# Designing a minibinder against a Rhodospirillales phage tail assembly protein

Target sequence: MAFKLATERRFKTKILIRMPNEKGTHSQIDFFAIFKSLKVSDINALRAAGEDLELLKQVFVGFENVENEDGSPAEFTEEARDRLLDEPLVLAALSQAYLAEAINGTGRQKN

Starting binder: SKSMKEEAEEIKNDLQEAYEKKKQGKPDEEQEKKIEEKLKKFVEKYKNIKNEEVKKYLDFVKLLYENGFFGFLFLRIQALQVVIILLEAQ

Backbone model:
Amino acid sequence: MAFKLATERRFKTKILIRMPNEKGTHSQIDFFAIFKSLKVSDINALRAAGEDLELLKQVFVGFENVENEDGSPAEFTEEARDRLLDEPLVLAALSQAYLAEAINGTGRQKN
Amino acid sequence: SKSMKEEAEEIKNDLQEAYEKKKQGKPDEEQEKKIEEKLKKFVEKYKNIKNEEVKKYLDFVKLLYENGFFGFLFLRIQALQVVIILLEAQ
């Protein structure tokens, strides 16, 4: 199979978050994040500039199993994306999932 | 002696100061290097913590500095904020 130019590559990853709750236990939250690949030049520019939040805004392009307050399925919009990234636990989980995948693709085989 | 939460808060505050300088276009690389050494010592000090959720976020910080993401100050800040939240919930 030939590599297709101009095709945006995406991957889906399950995001699992345990949050402390009012009962002194933990609530478990899961959803699926859809990430896209960036060009190496774009990654290097963001990495050199230390633009870690901007990196996540660019690569986080969809989700599944996310609900509005009324229980209806949430639509992925820039507003919904940014609201999720404003949650420390969500941001950390998304960042870990994306960067671990990127590192596994770039450095692990050499060692 | 300082608690783990107090140590995490101190490093987070140092990171926030450095992050604000970077946002203003005036990064202080020497300050960032000093903070990174404090962060590495903190992660090493608590590497065997029994709280698995806290360990997860310490491991995330370690992933950042072991893999060349030295300028990702915001992610370090947020990871430490999560650690602080988790320690308060104990």

The structures here are computer models, so read every effect on binding as a prediction, not a measurement.

## Design 1

Q: Binder F74, early in helix 4, packs against target L53 and L91, and its backbone hydrogen-bonds to target D52. What does F74L do?

A: The modelled interface improves greatly, and the replacement is kept. Leucine retains D52 and L91 but releases L53. Elsewhere, binder Y57, L63 and F72 gain packing on target A93, L99 and L46, respectively, while some other contacts disappear. The smaller side chain may let the binder settle more comfortably.

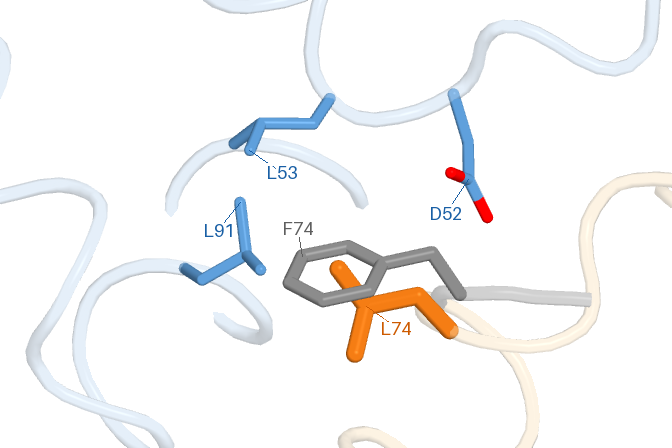
F74L beside target D52, L53 and L91, with the old side chain gray, the new one orange and target residues blue. In every panel, a dashed line is a polar contact in that particular model; the description keeps to bonds found in a majority of the models.

## Design 2

Q: Binder L86, in helix 4, only grazes target R18. How does L86N compare with the best design so far?

A: It is computed to be very unfavorable. The binder has no reliable placement on the target, which so faint an original contact does not explain.

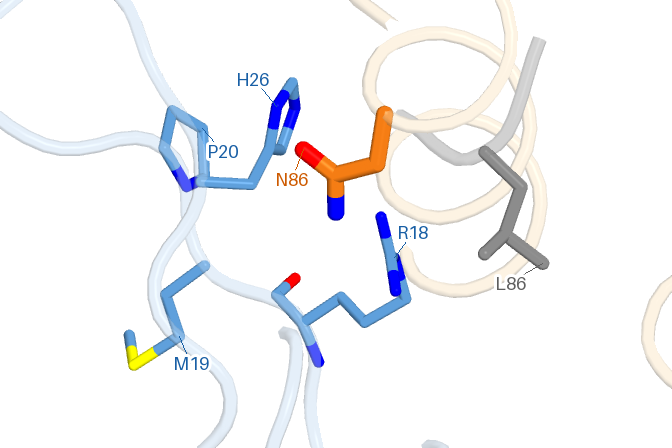
L86N laid onto the earlier pose, near target R18, M19, P20 and H26.

## Design 3

Q: Binder K56, in helix 3, rests against target Q96. What follows from K56Q?

A: The replacement is expected to hurt, although glutamine keeps the packing and adds a hydrogen bond to Q96. The contacts do not account for this; lysine's positive charge may suit the acidic target.

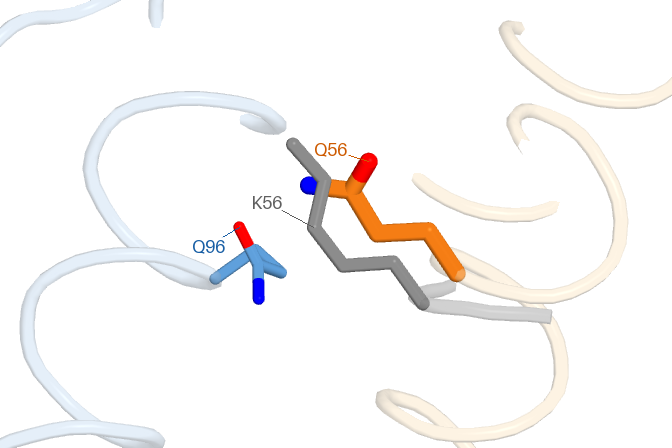
K56Q beside target Q96.

## Design 4

Q: Binder V61, in helix 3, has no lasting target contact, while L74 touches target D52 and L91. What about V61I+L74F?

A: The modelled interaction gets much weaker. I61 makes no steady contact, and F74 regains target L53, but binder Y57, F72 and L75 lose packing on target A93, E51 and L91, respectively. Design 1 makes the returning phenylalanine the likely cause, though V61I may contribute.

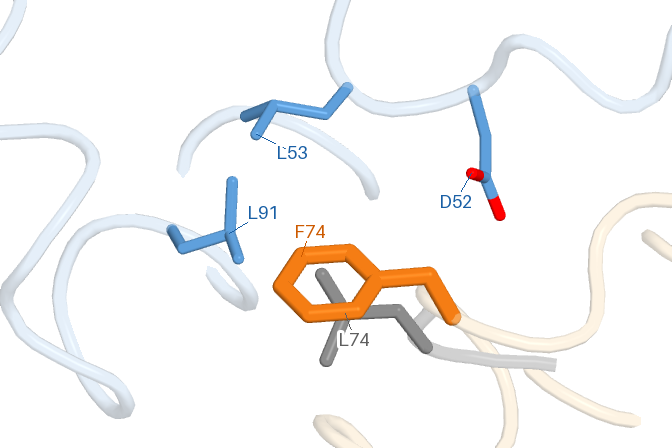
L74F beside target D52, L53 and L91.

## Design 5

Q: Binder E53, in helix 3, brushes target R18. Does E53D matter?

A: Predicted binding is essentially unchanged, so E53 stays. Aspartate forms a salt bridge with R18, but competition from water may leave such a pair worth little.

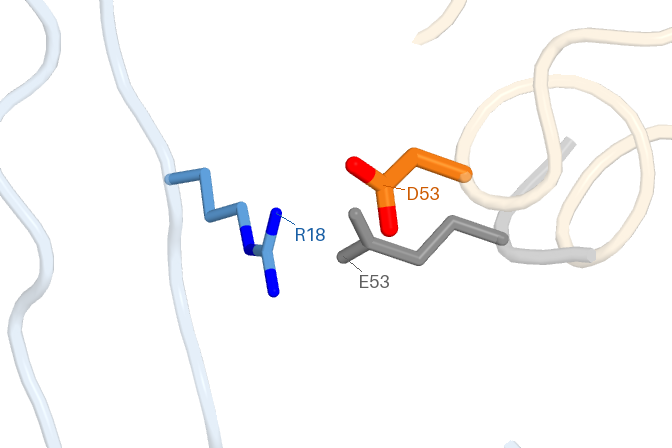
E53D beside target R18.

## Design 6

Q: With binder E53 near target R18, and L74 against target D52 and L91, how does E53Q+L74M fare?

A: The pair is predicted to impair binding severely. Q53 has no stable target contact, and M74 keeps the backbone bond to D52 but leaves L91. Losing either the charge or the hydrophobic packing could be responsible.

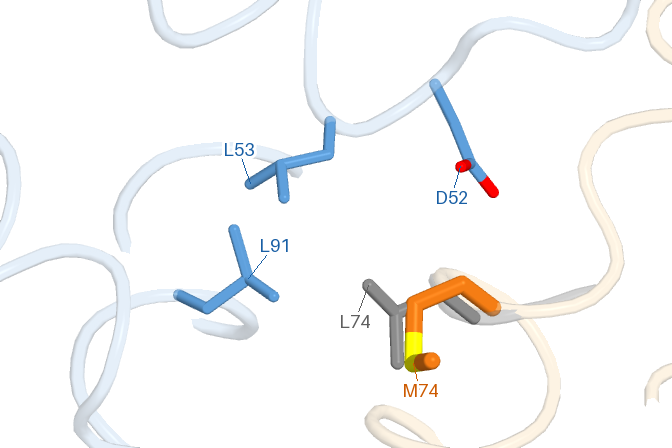
L74M beside target D52, L53 and L91.

## Design 7

Q: Binder L86 lies just within reach of target R18. What is the effect of L86E?

A: It is expected to hurt badly. The model finds no dependable binding arrangement, even though glutamate could in principle pair with arginine. The contacts leave the reason open.

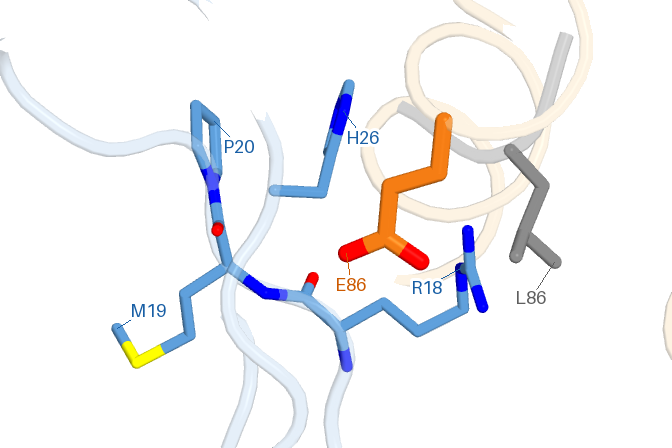
L86E laid onto the earlier pose, near target R18, M19, P20 and H26.

## Design 8

Q: Binder L74 meets target L91 with its side chain and target D52 with its backbone. What happens with L74P?

A: The modelled interface deteriorates sharply, and the binder's position becomes uncertain. Proline has no backbone NH to donate, so it probably breaks the hydrogen bond to D52.

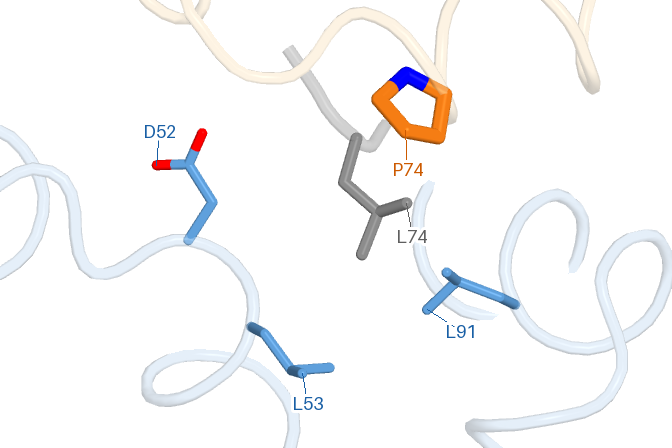
L74P beside target D52, L53 and L91.

## Design 9

Q: Binder A79, within helix 4, lightly touches target A92. What does A79P do?

A: This replacement is computed to be highly unfavorable, with no trustworthy model of the complex. A proline beyond the first turn probably distorts the helix that presents L74 and L75 to the target.

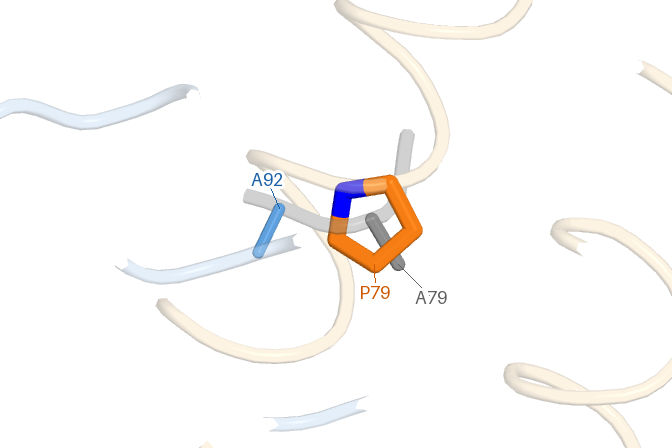
A79P beside target A92.

## Design 10

Q: Binder L64, in helix 3, skims target L99, as A79 skims target A92. How does L64V+A79M turn out?

A: Predicted binding is greatly impaired, and no convincing docked arrangement emerges. Methionine may crowd a space sized for alanine, or valine, a poorer helix former, may unsettle helix 3. The effects cannot be separated.

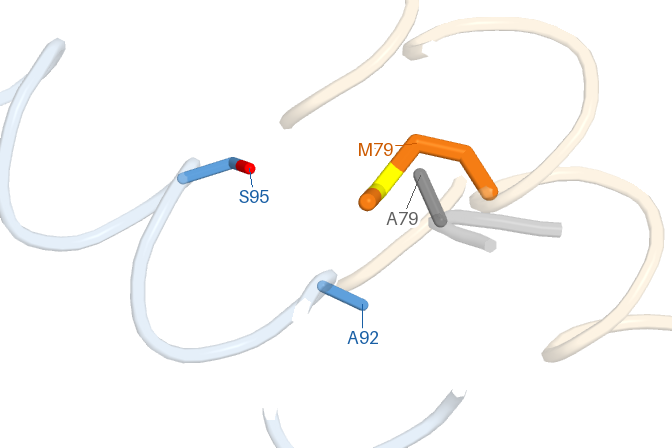
A79M beside target A92 and S95.

## Design 11

Q: Binder L75, in helix 4, packs against target D52, L56, L91 and S95, with a backbone hydrogen bond to D52. What comes of L75F?

A: The modelled interaction gets stronger, and F75 joins L74 in the best design so far. The ring trades target L91 for L99 and keeps the other contacts. It likely fills this largely hydrophobic hollow more fully.

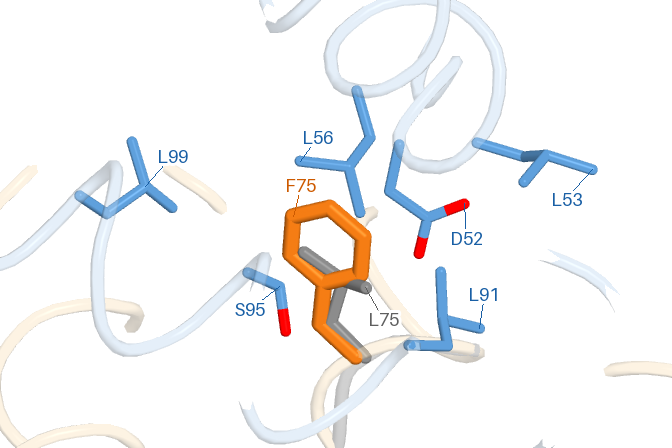
L75F among target D52, L53, L56, L91, S95 and L99.

## Design 12

Q: In helix 4, binder Q78 lies against target P88, L91 and A92, and L86 grazes target R18. What does Q78A+L86N do?

A: The pair is predicted to improve binding, and both replacements carry forward. A78 keeps L91 and A92 but gives up P88, while N86 still only brushes R18. Alanine may suit this nonpolar patch better than a long polar side chain, though Q78A is never tested alone. The contrast with design 2 suggests that the effect of N86 depends on the rest of the binder.

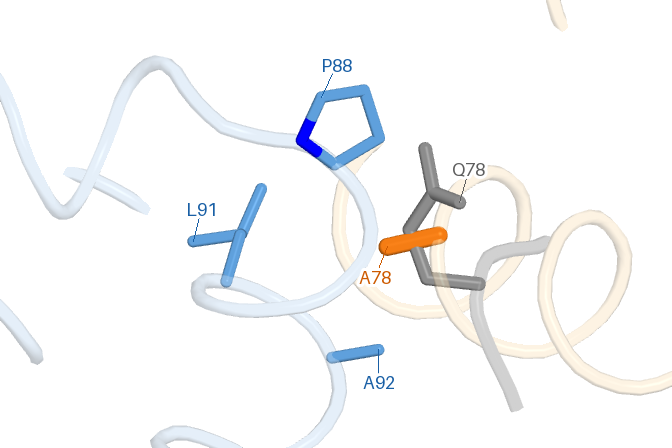
Q78A beside target P88, L91 and A92.

## Design 13

Q: Binder E53 is marginally in touch with target R18, and loop residue F69 packs against target R47, L99 and I103. What about E53D+F69L?

A: The modelled interface deteriorates. D53 forms a salt bridge with R18, but L69 scarcely reaches the ring's former partners. Binder K22 and N67 lose hydrogen bonds to target G50 and R47, respectively, despite some new contacts elsewhere. Since E53D alone is neutral in design 5, the missing ring is the likelier cause.

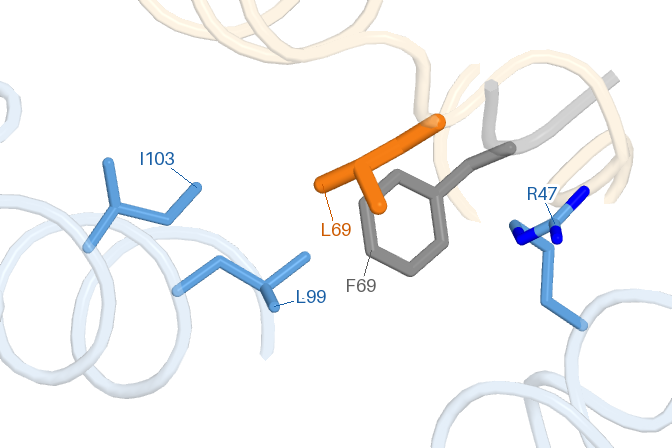
F69L beside target R47, L99 and I103.

## Design 14

Q: Binder K23, in helix 1, makes no persistent target contact, while F69 covers target R47, L99 and I103. How does K23R+F69L compare?

A: Together they are expected to hurt considerably. R23 finds no steady partner, and L69 packs on target L46 and I103, leaving R47 and L99. Binder F75 also loses its backbone bond to target D52. Leucine again seems too small here, although K23R may share the blame.

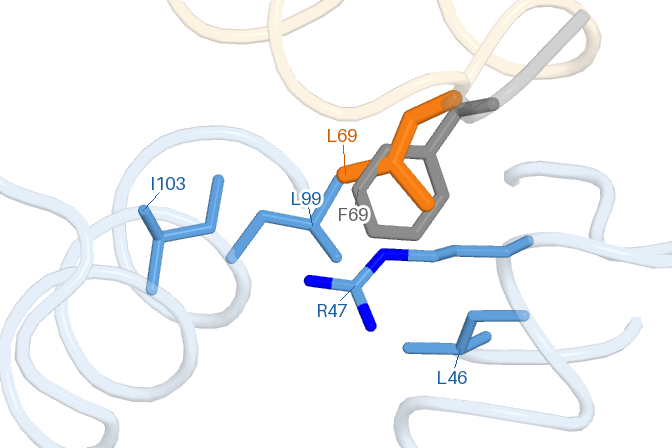
F69L beside target L46, R47, L99 and I103.

## Design 15

Q: Binder K2, in the N-terminal loop, has no regular contact with the target. What does K2M change?

A: The modelled interaction stays about as strong, and K2 is retained. Methionine makes no lasting contact either, as fits a position away from the interface.

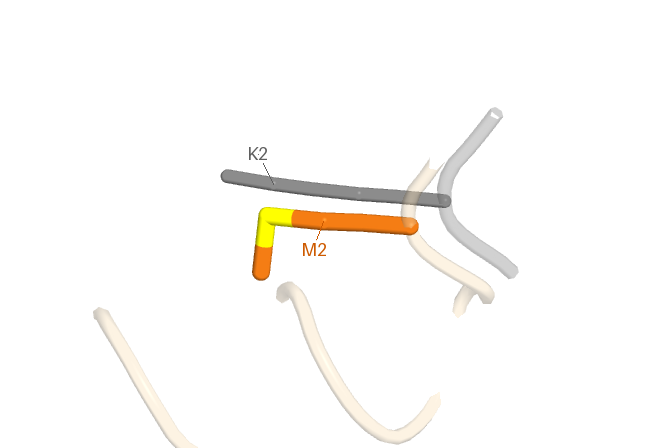
K2M, with no target residue close enough to draw.

## Design 16

Q: Binder E53 brushes target R18, and L73, at the start of helix 4, hydrogen-bonds through its backbone to target D52. What results from E53D+L73F?

A: The pair is computed to be roughly neutral and is not adopted. D53 again pairs with R18, and F73 keeps the D52 bond, while nearby packing is reshuffled. Position 73 may tolerate the swap because it binds through its backbone.

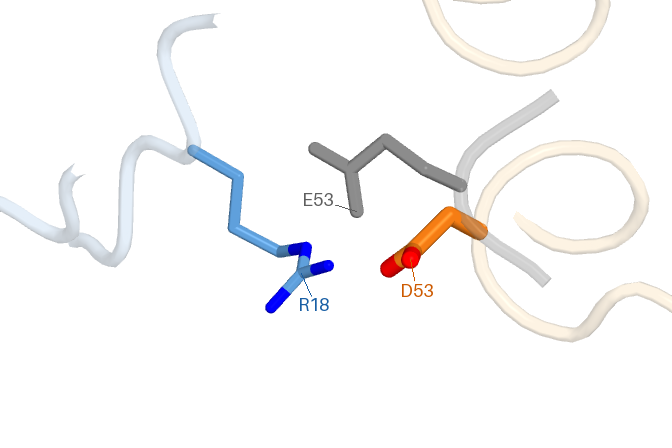
E53D beside target R18.

## What the target wants

The best overall is design 12, which carries F74L+L75F+Q78A+L86N and is predicted to bind far better than the start.

Final binder: SKSMKEEAEEIKNDLQEAYEKKKQGKPDEEQEKKIEEKLKKFVEKYKNIKNEEVKKYLDFVKLLYENGFFGFLLFRIAALQVVIINLEAQ

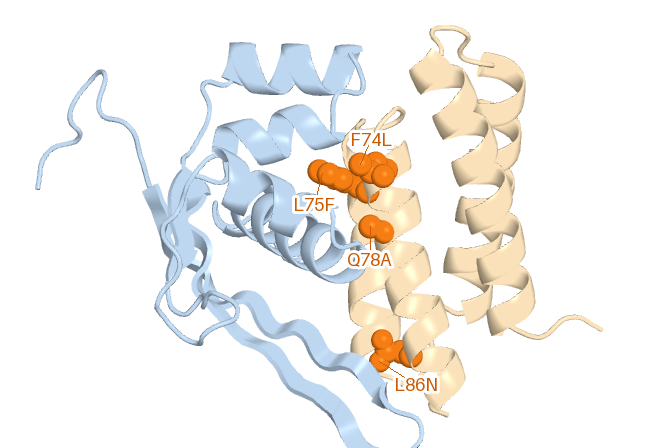
The final complex, with the target pale blue, the binder pale orange and side chains that differ from the start as orange spheres.

The predictions favor a binder whose helix 4 begins at target D52, with the backbones of positions 73 to 75 hydrogen-bonding to it. They prefer leucine at 74, against target L91, and phenylalanine at 75, reaching target L56, S95 and L99. Small side chains appear to suit 78 and 79, beside target A92, although the evidence for A78 comes paired with N86.

In the binder's loop, the models favor keeping phenylalanine at 69, over target R47, L99 and I103. Binder F72 spreads across target L46 to L55, and Y57, F60 and L63 line the target helix from A92 to I103, though none of these is varied. Lysine is preferred to glutamine at binder position 56.

The predictions argue against proline at 74 or 79, phenylalanine at 74 and glutamate at 86. Methionine at 74 or 79 and leucine at 69 are also suspect, though seen only in combinations. An added salt bridge to target R18 brings no computed gain, so well-fitted hydrophobic packing around the D52 anchor looks more valuable than extra polar contacts.